# Shaping a nanobody against a Curtobacterium helix-turn-helix protein

A loop proline, the second of a consecutive pair, marks the binding site on this helix-turn-helix domain-containing protein from Curtobacterium. Around it lie a nonpolar helix face and two aspartates, with an arginine-rich loop further along.

Target sequence: MTVDAPMKTELPSPRLRRLLTLAETADALRKNESQLRWMIQQKTAPPHAKVGGRIYFDADLLAAWLDEQFEASA

Starting nanobody: EVQLVESGGGQVETGGSLRLSCQASGSISGLLFMAWFRQRPGKEREFVATINIGDGSTTYGSSVKGRFTISRDNAKSTVYLQMNSLKPEDTAVYYCYASSITYSSWGQGTQVTVSS

In silico complex, binder last:
Amino acid sequence: MTVDAPMKTELPSPRLRRLLTLAETADALRKNESQLRWMIQQKTAPPHAKVGGRIYFDADLLAAWLDEQFEASA
Amino acid sequence: EVQLVESGGGQVETGGSLRLSCQASGSISGLLFMAWFRQRPGKEREFVATINIGDGSTTYGSSVKGRFTISRDNAKSTVYLQMNSLKPEDTAVYYCYASSITYSSWGQGTQVTVSS
């Protein structure tokens, strides 16, 4: 099942996995993992949670964070 | 999986306050985040606030920071959104969102209407 297609504003049913790893998030931000870990340490990173020693980011919360960053830098 | 039930929406005057609740049920032990989003008339759904279930840290959208507070109960099955200093532009359907390692879920939404 492919993920998307251009987004539509639908309320989704519960669905499998919407989390990104540190590597996936760094790539999405056009950064490397060290830069993203630095951002986490400096408290400037997107919302994240640590589970079993690994850091995860929520895709919807990341998108919202990005929107806020574009507004701030404008 | 997790089911989400929102409550607390309604009508309130400008400058007033409301407290929304979102109760999670089902497989809640794996929750990482709970959050509130809203969809204002004619707008796309937008982020309002999130809380990390594990450590309690919070993040707010810029339009609500300082006026809204997300919190959780001691059992970590319910999150709240305390909305103060409400404005007509806060009128929206407010959606609860929950995210775990294996799934995410949305609530059905609750209407908040702020009259002038």

Both chains are numbered sequentially, without an antibody scheme. The structures are computed, so every effect on binding is a prediction rather than a measurement.

Initially, binder F33 and T50 touch both that proline, target P47, and target L61 on the helix, while CDR3 reaches target D58 and D60.

## 1. S100T/S105G

Predicted affinity is about unchanged, and the starting design stays. In CDR3, threonine 100 only grazes target L19, as serine does, and position 105 makes no lasting contact in either form.

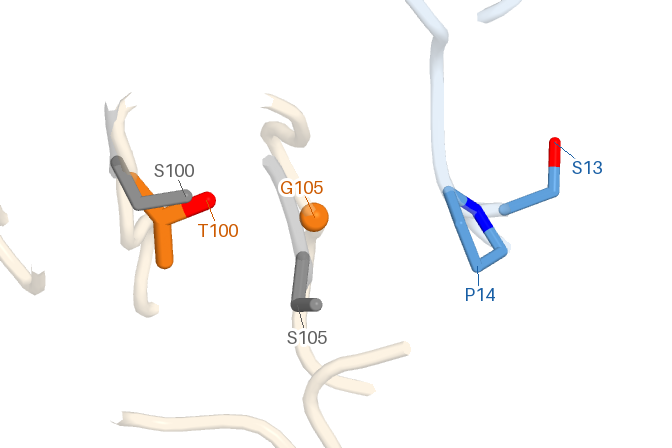
S100T/S105G near target S13 and P14, with old side chains gray, new ones orange and target residues blue. Dashes in these pictures mark polar contacts in a single prediction; the text follows the consensus of the predictions, so the two can differ.

## 2. F33Y/T102M

This pair is predicted to be harmful. In CDR1, F33 nestles among target P47, H48, A49, D58 and L61, whereas CDR3 T102 merely skims the arginine-rich loop. The mutant cannot be placed reliably, perhaps because the pocket accommodates an added hydroxyl poorly.

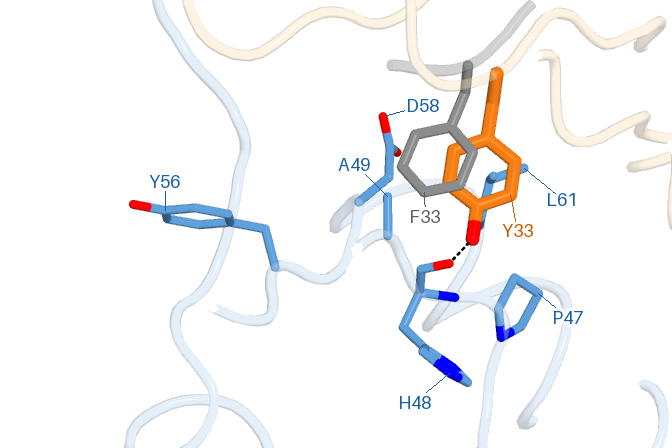
F33Y among target P47, H48, A49, D58 and L61.

## 3. T59W/Y97K

The modelled interface improves greatly, making this the best design so far. In CDR2, T59 touches only target P47, while the broad tryptophan ring covers P46, P47 and H48. In CDR3, lysine replaces the tyrosine's hydrogen bonds to target D58 and D60 with salt bridges. Binder L32 also gains target Y56. Either substitution could supply the benefit.

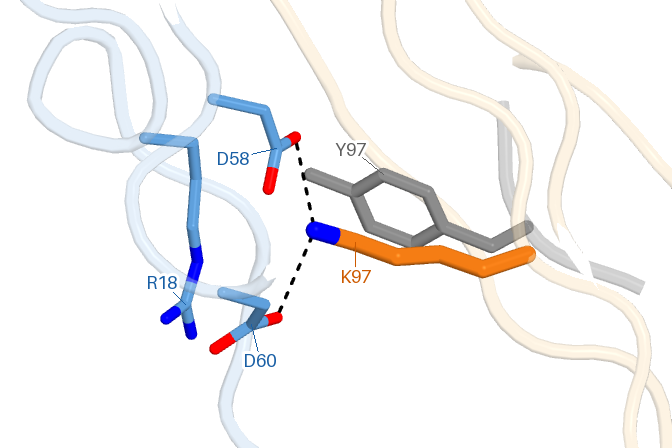
Y97K beside target R18, D58 and D60.

## 4. T50I/Y103W

Predicted affinity is much lower. Beforehand, CDR2 T50 rests against target P47 and L61, and CDR3 Y103 brushes target P14. No dependable arrangement emerges for the mutant, so contacts cannot explain the loss.

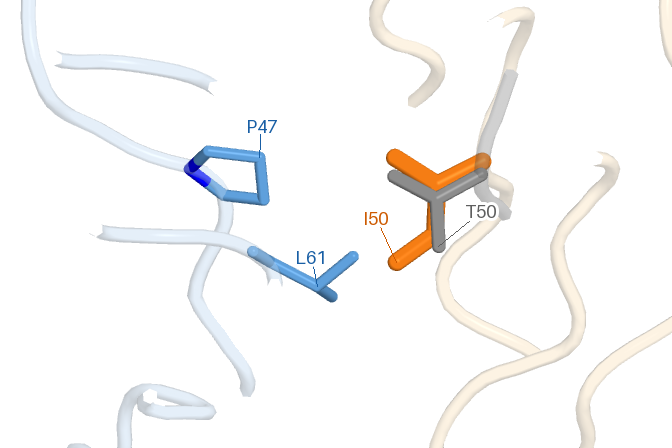
T50I with target P47 and L61.

## 5. T50I/T102R

The predicted effect is negative. Isoleucine keeps the contacts with target P47 and L61, and arginine, like threonine, hardly reaches target R15 and L16. The nanobody shifts, however: its F47 trades target L61 for E68, its L32 leaves Y56, and its F37 leaves D60. Added positive charge near a basic loop may contribute.

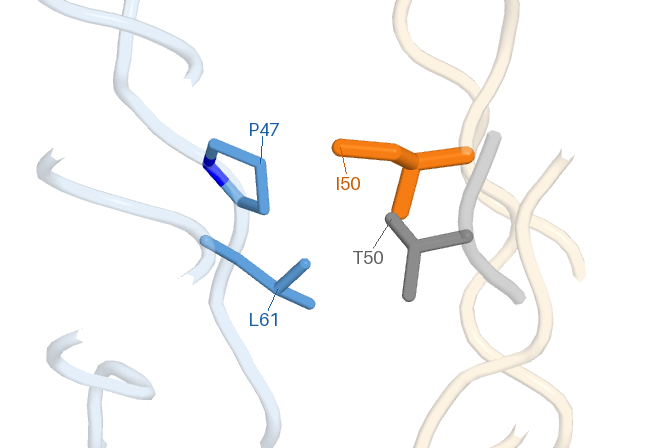
T50I against target P47 and L61.

## 6. T50I/K97Y

Together these are predicted to boost binding greatly, and the best design so far becomes T50I/T59W relative to the start. Binder I50 still contacts target P47 and L61. The restored Y97 gives up the salt bridges for a hydrogen bond to target D58 and packing against L61.

The nanobody settles differently, with framework F37 gaining target A64 and F47 gaining target W65. The contacts lost in mutant 5 disappear here too, and binder E46 approaches the like-charged target E68. Since both earlier I50 mutants carry K97, the value of isoleucine may depend on its companions.

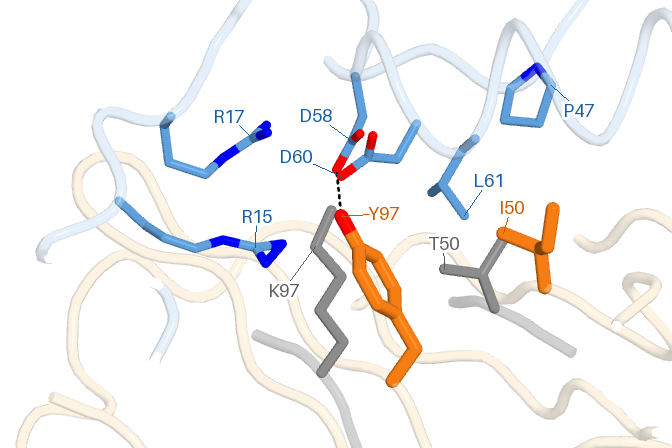
T50I/K97Y with target P47, D58, D60 and L61.

## 7. S99P/I101V

The modelled interface deteriorates. CDR3 S99 lies against target R17 and hydrogen-bonds to D58; proline touches D58 but has no donor to offer it. The shorter V101 keeps only a glancing contact with target R17. Binder Y97 also loses its bond to D58, and Y103 leaves target P14. Depriving the aspartate of these partners is a plausible cost.

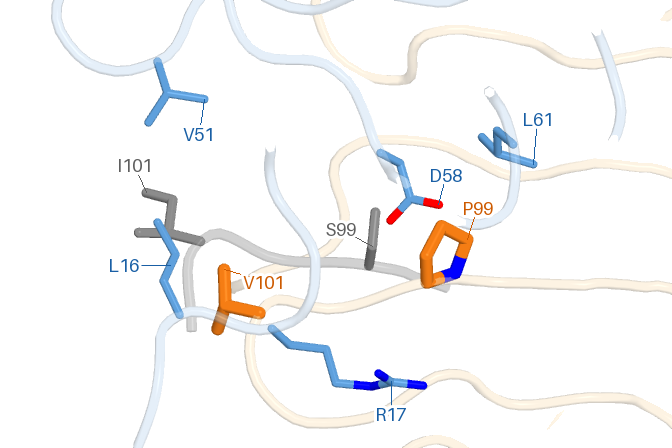
S99P/I101V near target R17, V51 and D58.

## 8. N52I/T102E

These substitutions are predicted to diminish binding sharply. CDR2 N52 hydrogen-bonds to the backbone of target H48, which the isoleucine side chain cannot do. Binder T102 pairs backbone to backbone with target R17, whereas E102 has no stable contact. The nanobody also moves, taking its F47 off target W65 and E68, so several losses may add up.

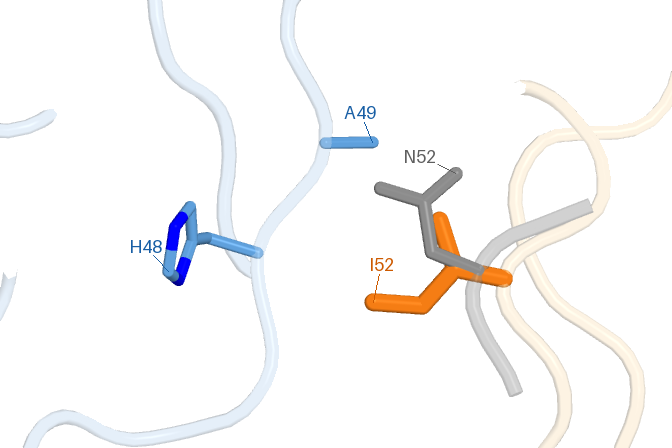
N52I beside target H48 and A49.

## 9. L32A/W59L

The predicted effect is strongly negative, and the mutant's placement is uncertain. Before the change, CDR1 L32 touches target V51, while W59 spans target P46 to H48 and hydrogen-bonds to the A45 backbone. Both replacements are smaller, and leucine lacks the ring NH, so lost coverage and bonding are likely causes.

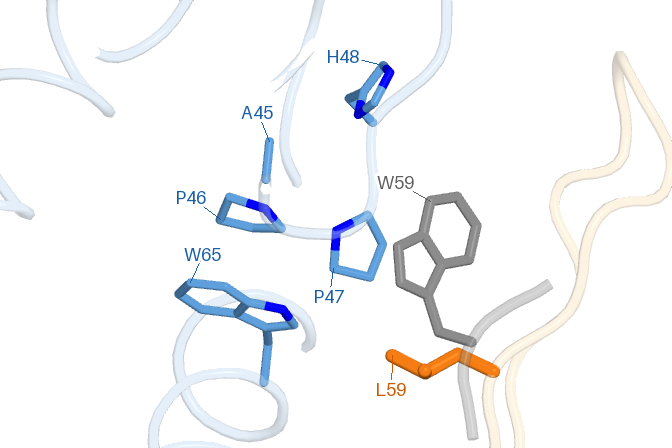
W59L with target A45, P46, P47, H48 and W65.

## 10. Y103W/S104N

This pair is predicted to be harmless but offers no clear gain, and it is not kept. Binder position 103 exchanges packing on target P14 for a faint touch on R18. Position 104 swaps a hydrogen bond to target R15 for one to D60, and leans on R18. As the nanobody shifts, its T102 loses the backbone bond to target R17, suggesting that these CDR3 contacts are replaceable.

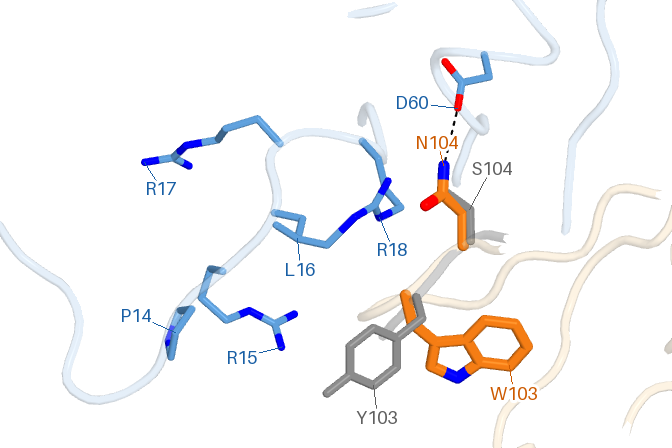
Y103W/S104N near target P14, R15, R18 and D60.

## 11. N52R/S104N

Predicted affinity is lower. R52 preserves the bond to the target H48 backbone, adds one to its side chain and contacts A49, while N104 again trades target R15 for D60. Binder Y97 gains target D60, but W59 loses target H48 and Y103 loses P14. The long arginine may disturb the neighbouring tryptophan, offsetting its new bond.

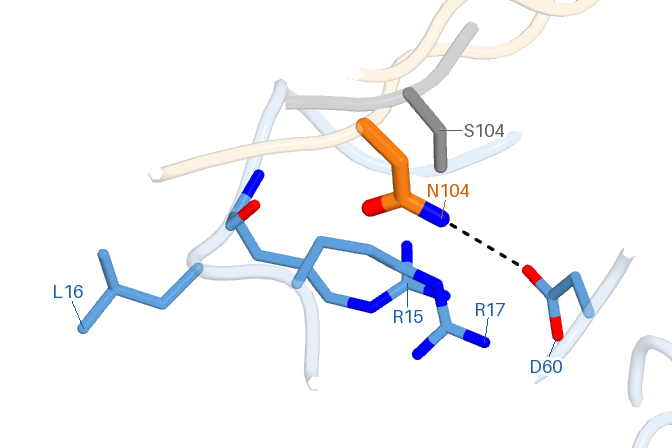
S104N with target R15, L16, R17 and D60.

## 12. I50T/T102Y

The combination is predicted to be harmful. T50 still touches target P47 and L61, while Y102 loses the backbone bond to target R17 and only skirts that loop. In the shifted complex, binder S104 and W106 gain target R18 and M7 respectively, but F47 leaves target W65 and E68. The peripheral gains apparently fail to compensate.

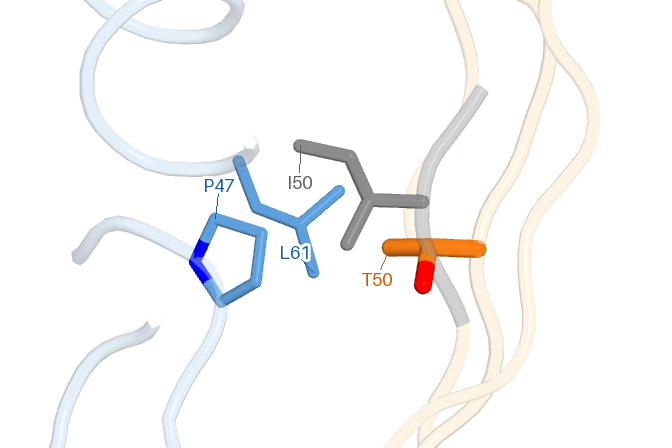
I50T beside target P47 and L61.

## 13. F33N/S99Y

The modelled interface deteriorates severely, leaving no trustworthy binding geometry. Asparagine removes the ring that sits between target P47 and L61, and tyrosine puts bulk where a small serine bonds to target D58. Either could disrupt the centre of the site.

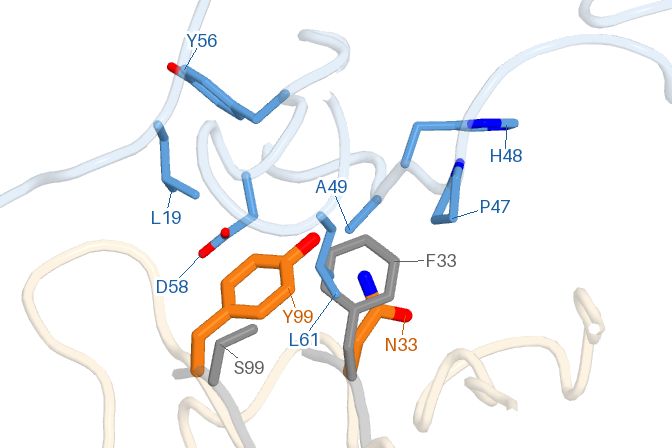
F33N/S99Y among target P47, H48, D58 and L61.

## 14. L32Y/S100Y

Predicted affinity is far lower. Yet Y32 contacts target V51 as leucine does, and Y100 retains the serine's backbone hydrogen bond with target R17. The contacts do not explain this result, though the larger rings may be hard to fit.

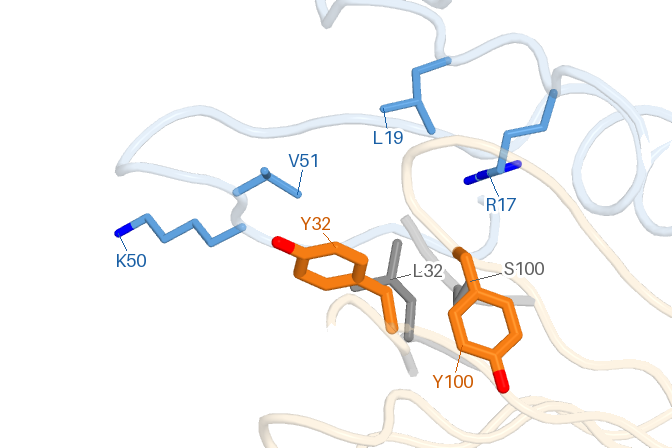
L32Y/S100Y near target R17, L19, K50 and V51.

## 15. Y97F/Y103W

This pair is predicted to be helpful and becomes the best design so far. F97 keeps the packing against target L61 without the hydroxyl that bonds to D58. W103 leaves target P14 and makes a backbone hydrogen bond with R18. As the nanobody repositions, its S100 gains a backbone bond with R18 too, and T102 loses its bond with R17. Mutant 10 shows no gain with W103, which hints at a role for F97 without isolating it.

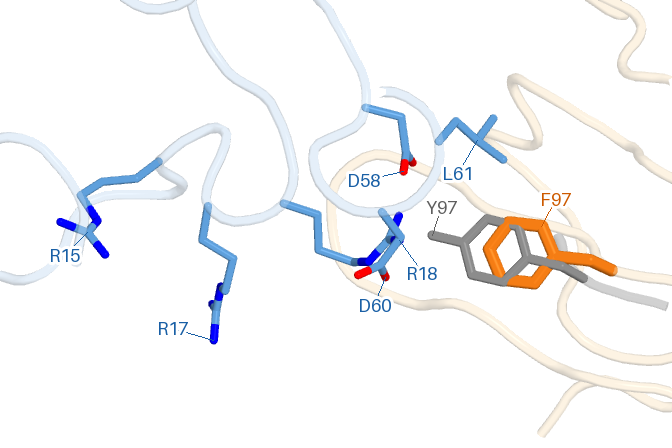
Y97F with target R18, D58, D60 and L61.

## 16. F33H/I50T

These changes are predicted to diminish binding. H33 retains target P47 and L61 and bonds to the H48 backbone, but no longer packs against H48, A49 or D58. T50 loses target L61. Although binder L32 gains target A49, F47 again leaves target W65 and E68. Smaller, more polar side chains seem to fill this region less well.

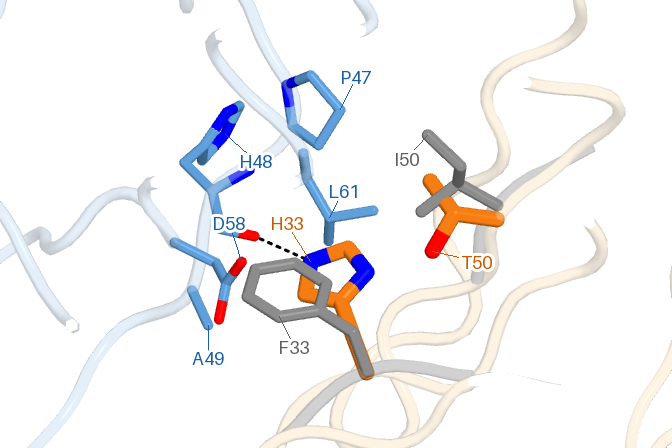
F33H/I50T among target P47, H48, A49, D58 and L61.

## What the target favors

The best design overall is mutant 15, which carries T50I/T59W/Y97F/Y103W. Its interface is modelled with confidence, and its predicted affinity is far higher than that of the start.

Final nanobody: EVQLVESGGGQVETGGSLRLSCQASGSISGLLFMAWFRQRPGKEREFVAIINIGDGSTWYGSSVKGRFTISRDNAKSTVYLQMNSLKPEDTAVYYCFASSITWSSWGQGTQVTVSS

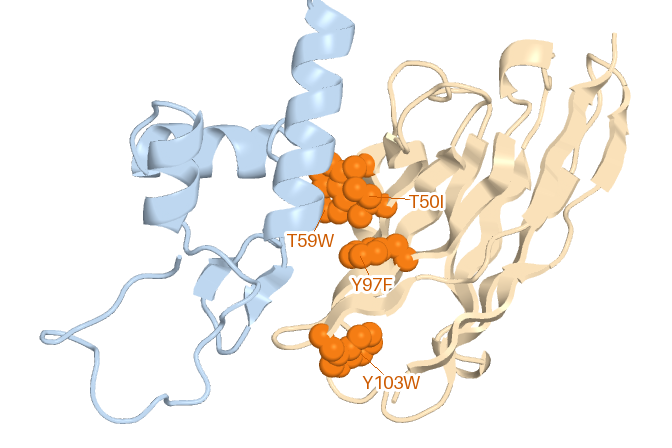
The final complex, with the target pale blue, the binder pale orange and side chains that differ from the start as orange spheres.

The predictions favor nonpolar coverage of target P47 and L61: phenylalanine at binder position 33, isoleucine at 50 alongside an aromatic residue at 97, and tryptophan at 59 across the proline pair. Framework F37 and F47 extend this surface along the target helix. Around it, compact polar side chains supply hydrogen bonds, from N52 to the target H48 backbone, S99 to target D58 and S62 to target E68. Salt bridges from position 97 appear dispensable, and CDR3 can meet the arginine-rich loop in several ways.

Because the substitutions come in pairs, individual cautions remain inferences. The predictions favor avoiding polar replacements at binder position 33, a smaller residue at 59, proline or bulk at 99, and tyrosines at 32 and 100. They also favor keeping L32, N52 and T102, since every mutant that replaces one of them fares worse.